Q: The target is the C4-type zinc ribbon domain-containing protein from a candidate division WOR-3 bacterium.

Target sequence: MNPTLELLRALEEFDMIIRDLQRPDYKKLGFAMGKNVVLFLKSVEEEREKIRKKIDKNLLAEYDRIKKRYGERVVVQVVKDFCGGCYVKLPSGIAARCQNEILTCPHCGRFLYRIK

Starting minibinder: MEVEELLEELKELFEELVETGRPYAYGALYYITADIAESPDKDEDSEEDVESWLKLVIHILRKALREARRQ

Modelled complex:
């Protein structure tokens, strides 16, 4: 997988974990939101910033734009030649190339990846 | 003792997330978790607070694993 695409996937994982840690319903489920949660959140945010500094600024700006638009699922898998975000069928050239190249869905702009 | 078991469960869970093709970020998350769990002054943390925190991390990661397996 392209190293920058792997960084974009990592960035999204950190973004989702940070969002989950800030959910108010975890307190209602009985989880303690004490010092270690605060330390964990701070450390995860620091790693998120390190990842962002390693990503090309133009790609990072595109990631942030798509995240603002959709909130989640910015970097998505190609599923049976369909975009895993908007579920529109991808041109076959894009579907085949997204394993190694940094490509976006022509319909929604999401970043695309394939594992195999 | 329960802390040690939770840390072992976390290690296994992080390994599963890596194996599902999840981003390498879970490797970093494992080390952040272990560093916090191994580092703190015992006087500032109760065993119950550490256990509750580790259970929350496990909960979040199990959700992530289920989502990874459904894609």
């Amino acid at each position: 997988m392209n190293p920058t695409l792997e960084l974009l996937r990592a960035l999204e994982e950190f973004d989702m974990i940070i969002r989950d840690l800030q959910r108010p319903d975890y307190k209602k489920l009985g989880f303690a939101m004490g010092k270690n949660v605060v330390l964990f959140l701070k450390s995860v945010e620091e790693e998120r910033e390190k990842i962002r500094k390693k990503i090309d600024k133009n790609l990072l700006a595109e990631y942030d734009r798509i995240k603002k638009r959709y909130g989640e699922r910015v970097v998505v898998q190609v599923v049976k030649d369909f975009c895993g975000g908007c579920y529109v069928k991808l041109p076959s050239g894009i579907a085949a190339r997204c394993q190694n190249e940094i490509l976006t869905c022509p319909h929604c702009g999401r970043f695309l990846y394939r594992i195999k | 003792m329960e802390v040690e078991e939770l840390l072992e469960e976390l290690k296994e869970l992080f390994e599963e997330l890596v194996e599902t093709g999840r981003p390498y970020a879970y490797g970093a998350l494992y080390y952040i978790t272990a560093d916090i769990a191994e580092s703190p002054d015992k006087d500032e943390d109760s065993e119950e607070d550490v256990e509750s925190w580790l259970k929350l991390v496990i909960h979040i990661l199990r959700k992530a694993l289920r989502e990874a397996r459904r894609q």

A: All structures and outcomes here are computed predictions, unverified by measurement.

Q: I need a binder at least as good as the parent sequence, meaning the best so far. Does H59→F with K63→Y clear that bar?

A: No, it is predicted to fall short. F59 keeps the histidine's contacts with target Y26 and F31 and adds target L29, but Y63 gives up the lysine's salt bridge to target D20. Binder R22 also loses its bridge to target E13. The lost charge pairs may outweigh the added packing.

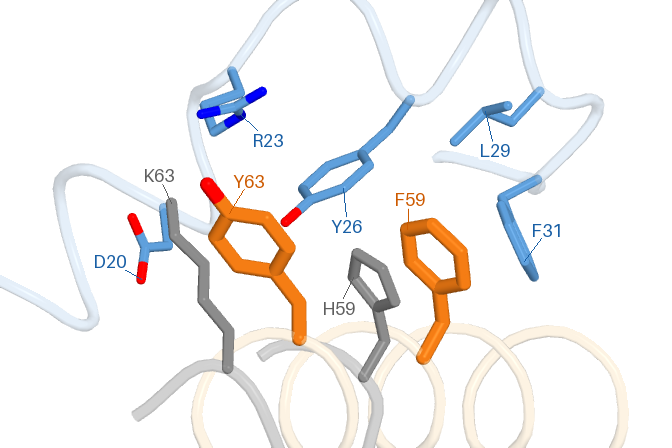
H59→F and K63→Y, with old side chains gray, new ones orange, and target D20, R23, Y26, L29 and F31 blue. Here and below, any dashes link polar atoms that lie close in one sampled model; the text follows the consensus of the predictions, so the two can differ.

Q: Is H59→D bad news for binding?

A: Yes, the prediction is far worse. Histidine rests against target Y26 and F31, whereas aspartate only grazes Y26. The binder shifts, and its I32 and I36 lose some packing. A short, charged side chain probably suits this aromatic patch poorly.

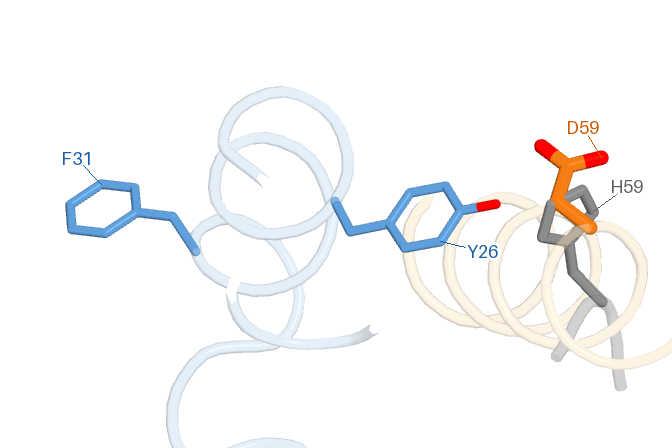
H59→D beside target Y26 and F31.

Q: What is the expected outcome of K63→R with E67→R?

A: Likely improved binding, so both enter the parent sequence. R63 keeps the salt bridge to target D20 and now packs against it. Where E67 has no stable contact, R67 bridges to target E13 and D20 and lies against M16. Pairing with these acids seems to outweigh repulsion from target R19 and R23, though neither mutation can be credited alone.

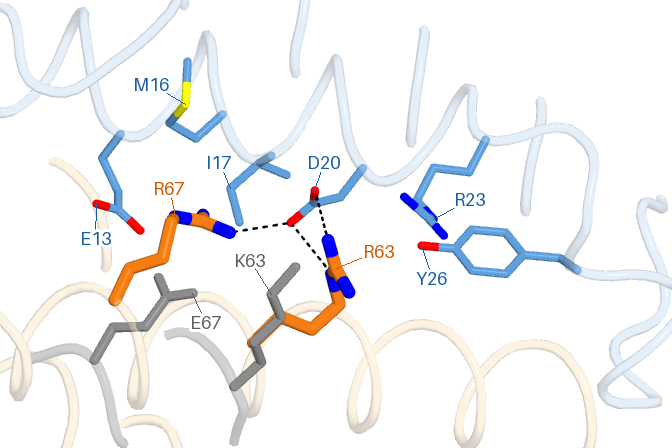
K63→R and E67→R near target E13, M16, D20 and R23.

Q: Does the W53→F design outperform the parent sequence?

A: Yes, it is predicted to, and F53 is carried forward. Phenylalanine loses the tryptophan's hydrogen bond to the backbone of target N36 but still sits against N36, V37 and F40. Binder L29 now reaches target F40 too, so the smaller ring may let the helices fit better.

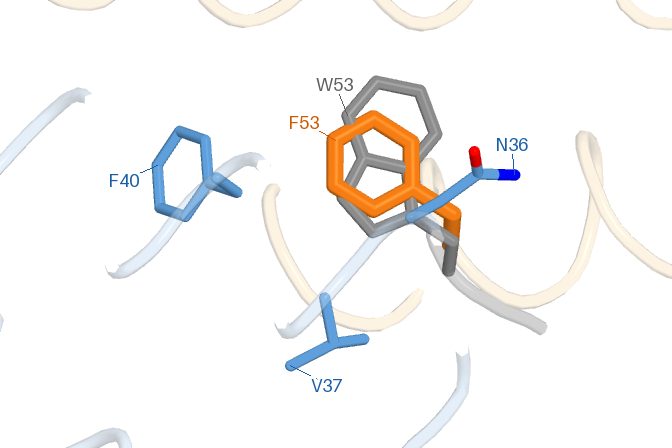
W53→F beside target N36, V37 and F40.

Q: Does A28→I with I36→V make the binder less effective?

A: No, it is modelled as about equally effective, and the parent sequence stays. In helix 2, I28 packs against target F14 and E47, which alanine only brushes, while V36 keeps the isoleucine's contacts with target N36, L39 and F40. Binder L29 loses target F40, so gains and losses may cancel.

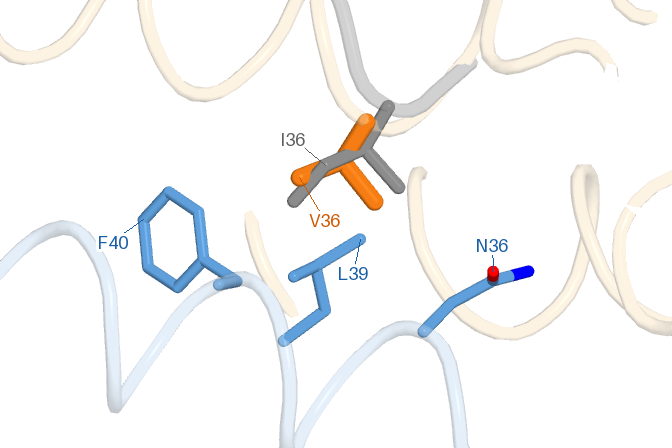
I36→V beside target N36, L39 and F40.

Q: Is a design with I36→Y and V57→Y at least as good as the parent sequence?

A: No, it is predicted to fall far short. Y36 hydrogen-bonds to target N36 but lacks the isoleucine's packing against L39 and F40. Y57 touches target F40 as valine does, while binder L29 loses that contact. Two bulky rings may be too much for this patch.

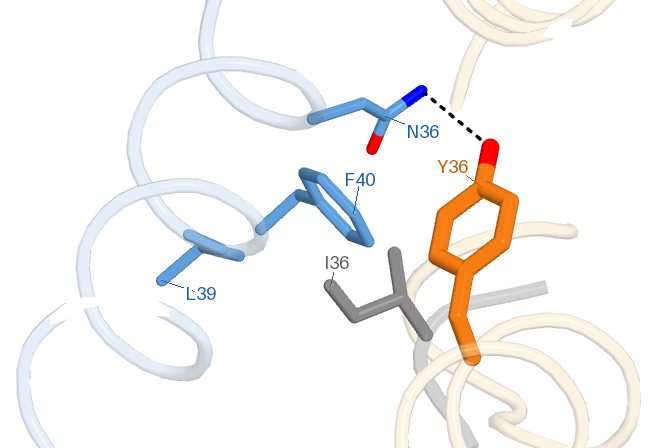
I36→Y beside target N36, L39 and F40.

Q: Is R67→Q with Q71→E bad news?

A: Yes, predicted binding is worse. The salt bridges from position 67 to target E13 and D20 disappear, as does the hydrogen bond from the binder's terminal Q71 to target Y113. Neither replacement finds a lasting partner, and either loss could be responsible.

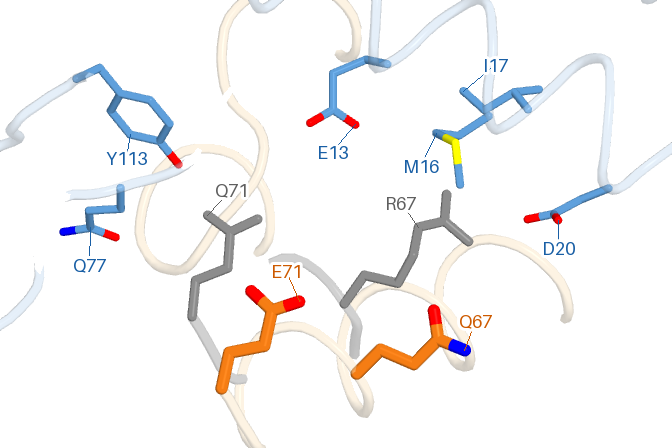
R67→Q and Q71→E near target E13, D20 and Y113.

Q: What should I expect from P23→G with E48→R?

A: Likely better binding, and both join the parent sequence. Neither position 23 in helix 2 nor 48 in helix 3 consistently touches the target, before or after. Binder R63 regains packing against target D20, but the contacts don't really explain the improvement.

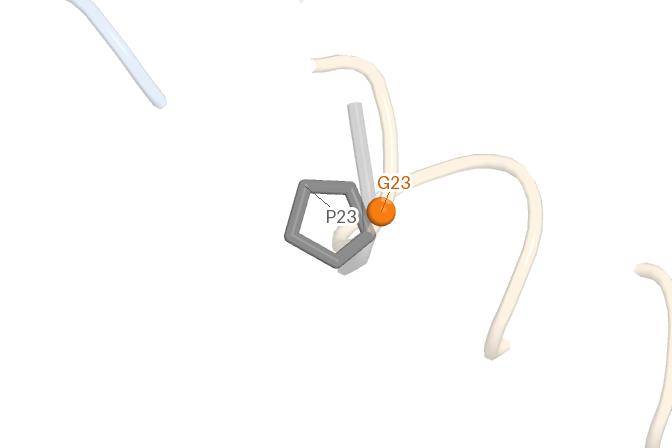
P23→G, with no target residue close enough to draw.

Q: Does V50→I outperform the parent sequence?

A: No, they are predicted to perform alike, so valine stays. Either side chain only skims target N36 from helix 3, probably leaving the extra carbon little to do.

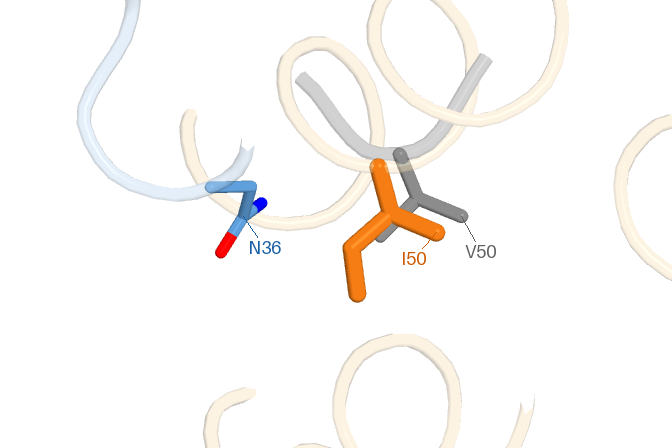
V50→I near target N36.

Q: Does Y24→A render the binder less effective?

A: Yes, less effective in the prediction. The tyrosine, early in helix 2, lies against target L7, A10 and I51 and hydrogen-bonds to K54. Alanine maintains none of this, presumably because it is too short.

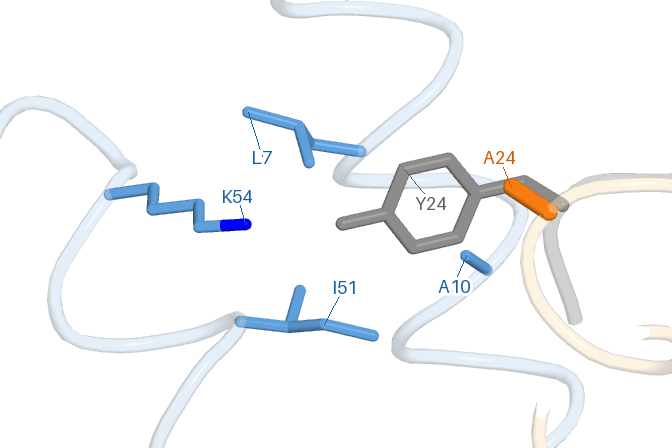
Y24→A beside target L7, A10, I51 and K54.

Q: Does H59→N with R67→W meet the standard of the parent sequence?

A: No, its predicted binding is far below it. N59 loses target F31 and hardly reaches target Y26. W67 keeps target M16 and adds R73, but cannot form the arginine's salt bridge to D20. Binder Y24 and A25 also lose contacts. Both mutations plausibly contribute.

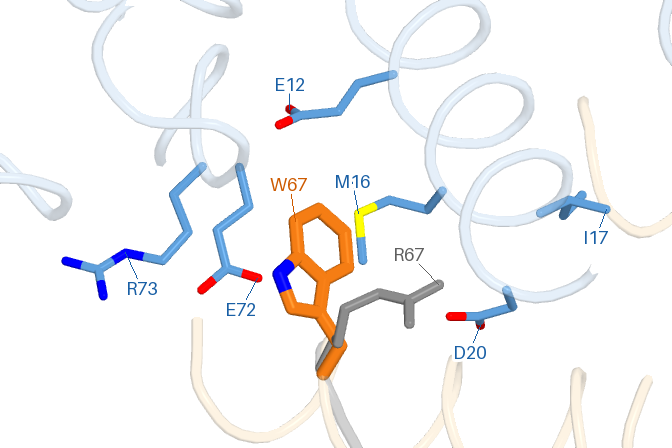
R67→W near target M16, D20 and R73.

Q: Is L29→A bad news for binding?

A: Yes, it is expected to weaken it. From the middle of helix 2, leucine reaches target F14, I17 and F40, while alanine keeps only F40. Binder Y24 and A28 pick up target F14, but Y24 loses target L7 and K54. The hydrophobic centre of the interface is probably left underfilled.

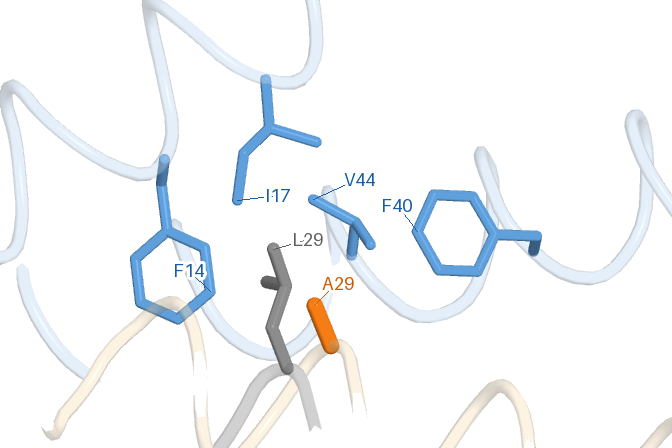
L29→A among target F14, I17, F40 and V44.

Q: How is A25→G with I60→L expected to compare with the parent sequence?

A: Binding is likely impaired. Alanine nestles against target A10, E13 and F14, which glycine scarcely meets. L60 retains target D20, L21 and Y26 but misses the isoleucine's contact with I17. Either packing loss could matter, as could glycine's tendency to loosen a helix.

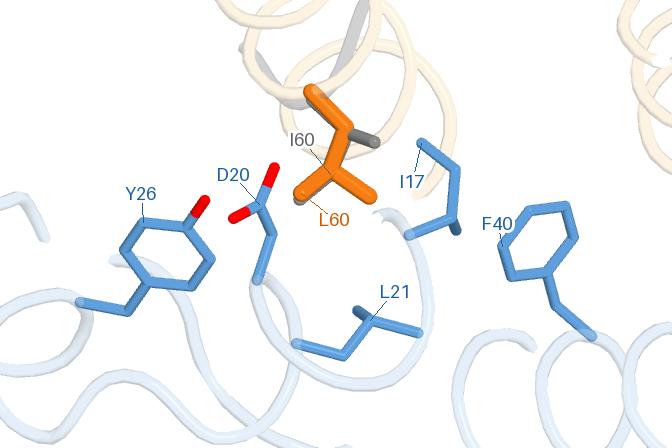
I60→L among target I17, D20, L21 and Y26.

Q: Does the F53→K design outperform the parent sequence?

A: No, it is predicted to underperform badly. Lysine keeps target N36 but loses the ring's contacts with V37 and F40, and binder L29 and I36 shed packing too. Since tryptophan and phenylalanine both cover this patch, it appears to want a nonpolar ring rather than a flexible, charged chain.

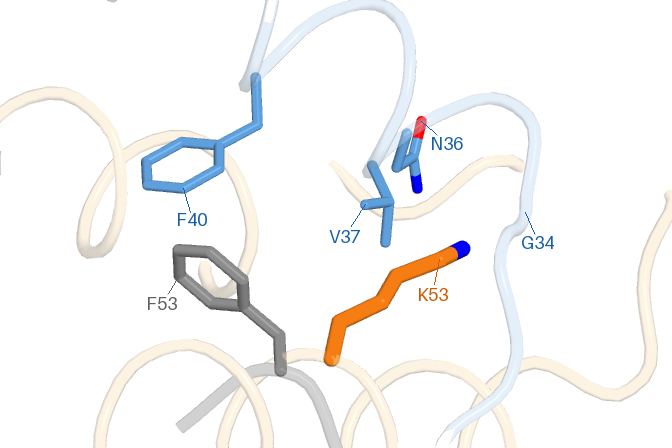
F53→K beside target N36, V37 and F40.

Q: Does I36→G with R67→A make the binder less effective?

A: Yes, far less effective by prediction. This design cannot be placed reliably on the target, so its contacts are unknown. It removes both the isoleucine lying against target N36, L39 and F40 and the arginine bridging to target D20, which may weaken two separate anchors at once.

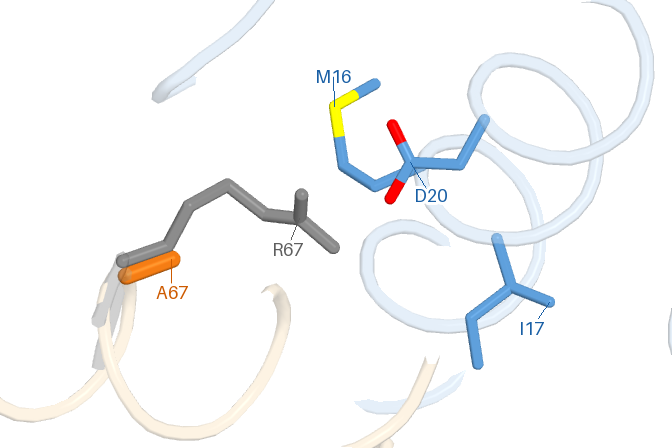
R67→A laid onto the earlier design's pose, near target M16, I17 and D20.

Q: Does A25→I with R67→D at least match the parent sequence?

A: No, it is computed to fall far short. I25 keeps target E13 and F14 but loses A10, and neighbouring binder Y24 loses target L7 and K54, suggesting crowding. D67 only grazes target M16 and lacks the salt bridge to D20, which its negative charge may repel. The two effects can't be separated.

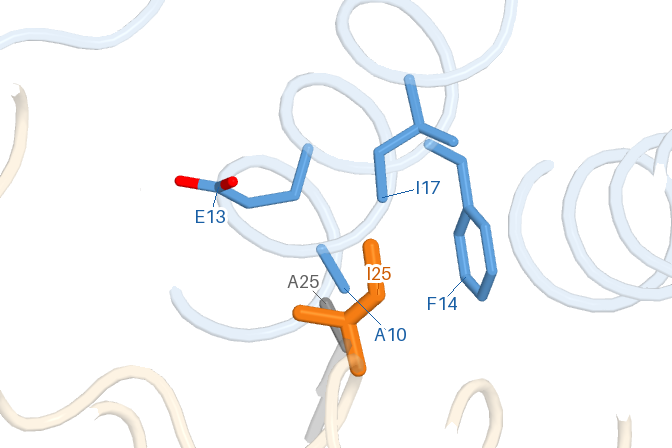
A25→I beside target A10, E13, F14 and I17.

Q: Which design is best overall?

A: The one carrying P23→G, E48→R, W53→F, K63→R and E67→R. It is predicted to bind far better than the start, with a confidently modelled interface.

Final sequence: MEVEELLEELKELFEELVETGRGYAYGALYYITADIAESPDKDEDSERDVESFLKLVIHILRRALRRARRQ

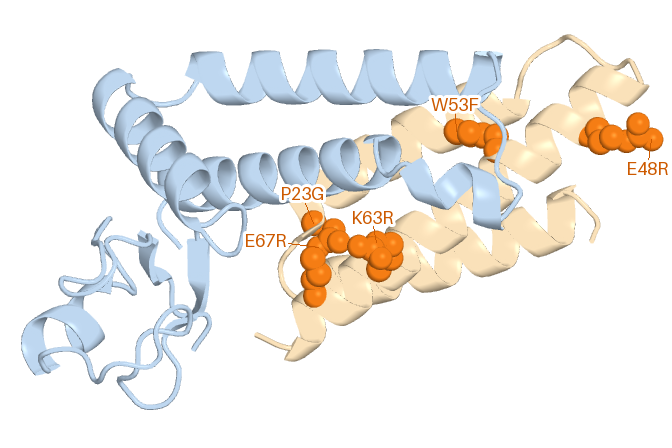
The final complex, with the target pale blue, the binder pale orange and side chains that differ from the start as orange spheres.

Q: What does this target want from a binder?

A: The predictions favor a hydrophobic face across helices 2 and 3, with positive charge alongside. Single mutations give the clearest evidence: tyrosine at binder position 24 to reach target L7, I51 and K54, leucine at 29 for target F14, I17 and F40, phenylalanine at 53 for target V37 and F40, and histidine over aspartate at 59, against target Y26 and F31.

Paired mutations suggest, less directly, arginines at binder positions 63 and 67 near target D20, alanine at 25, and medium-sized aliphatic side chains at 36, 57 and 60. Binder G23 and R48 are favored together for no clear reason.

The predictions argue against trimming the anchors to alanine or glycine, putting charges on the nonpolar patches, adding bulky tyrosines around target F40, and giving up the salt bridges to target D20.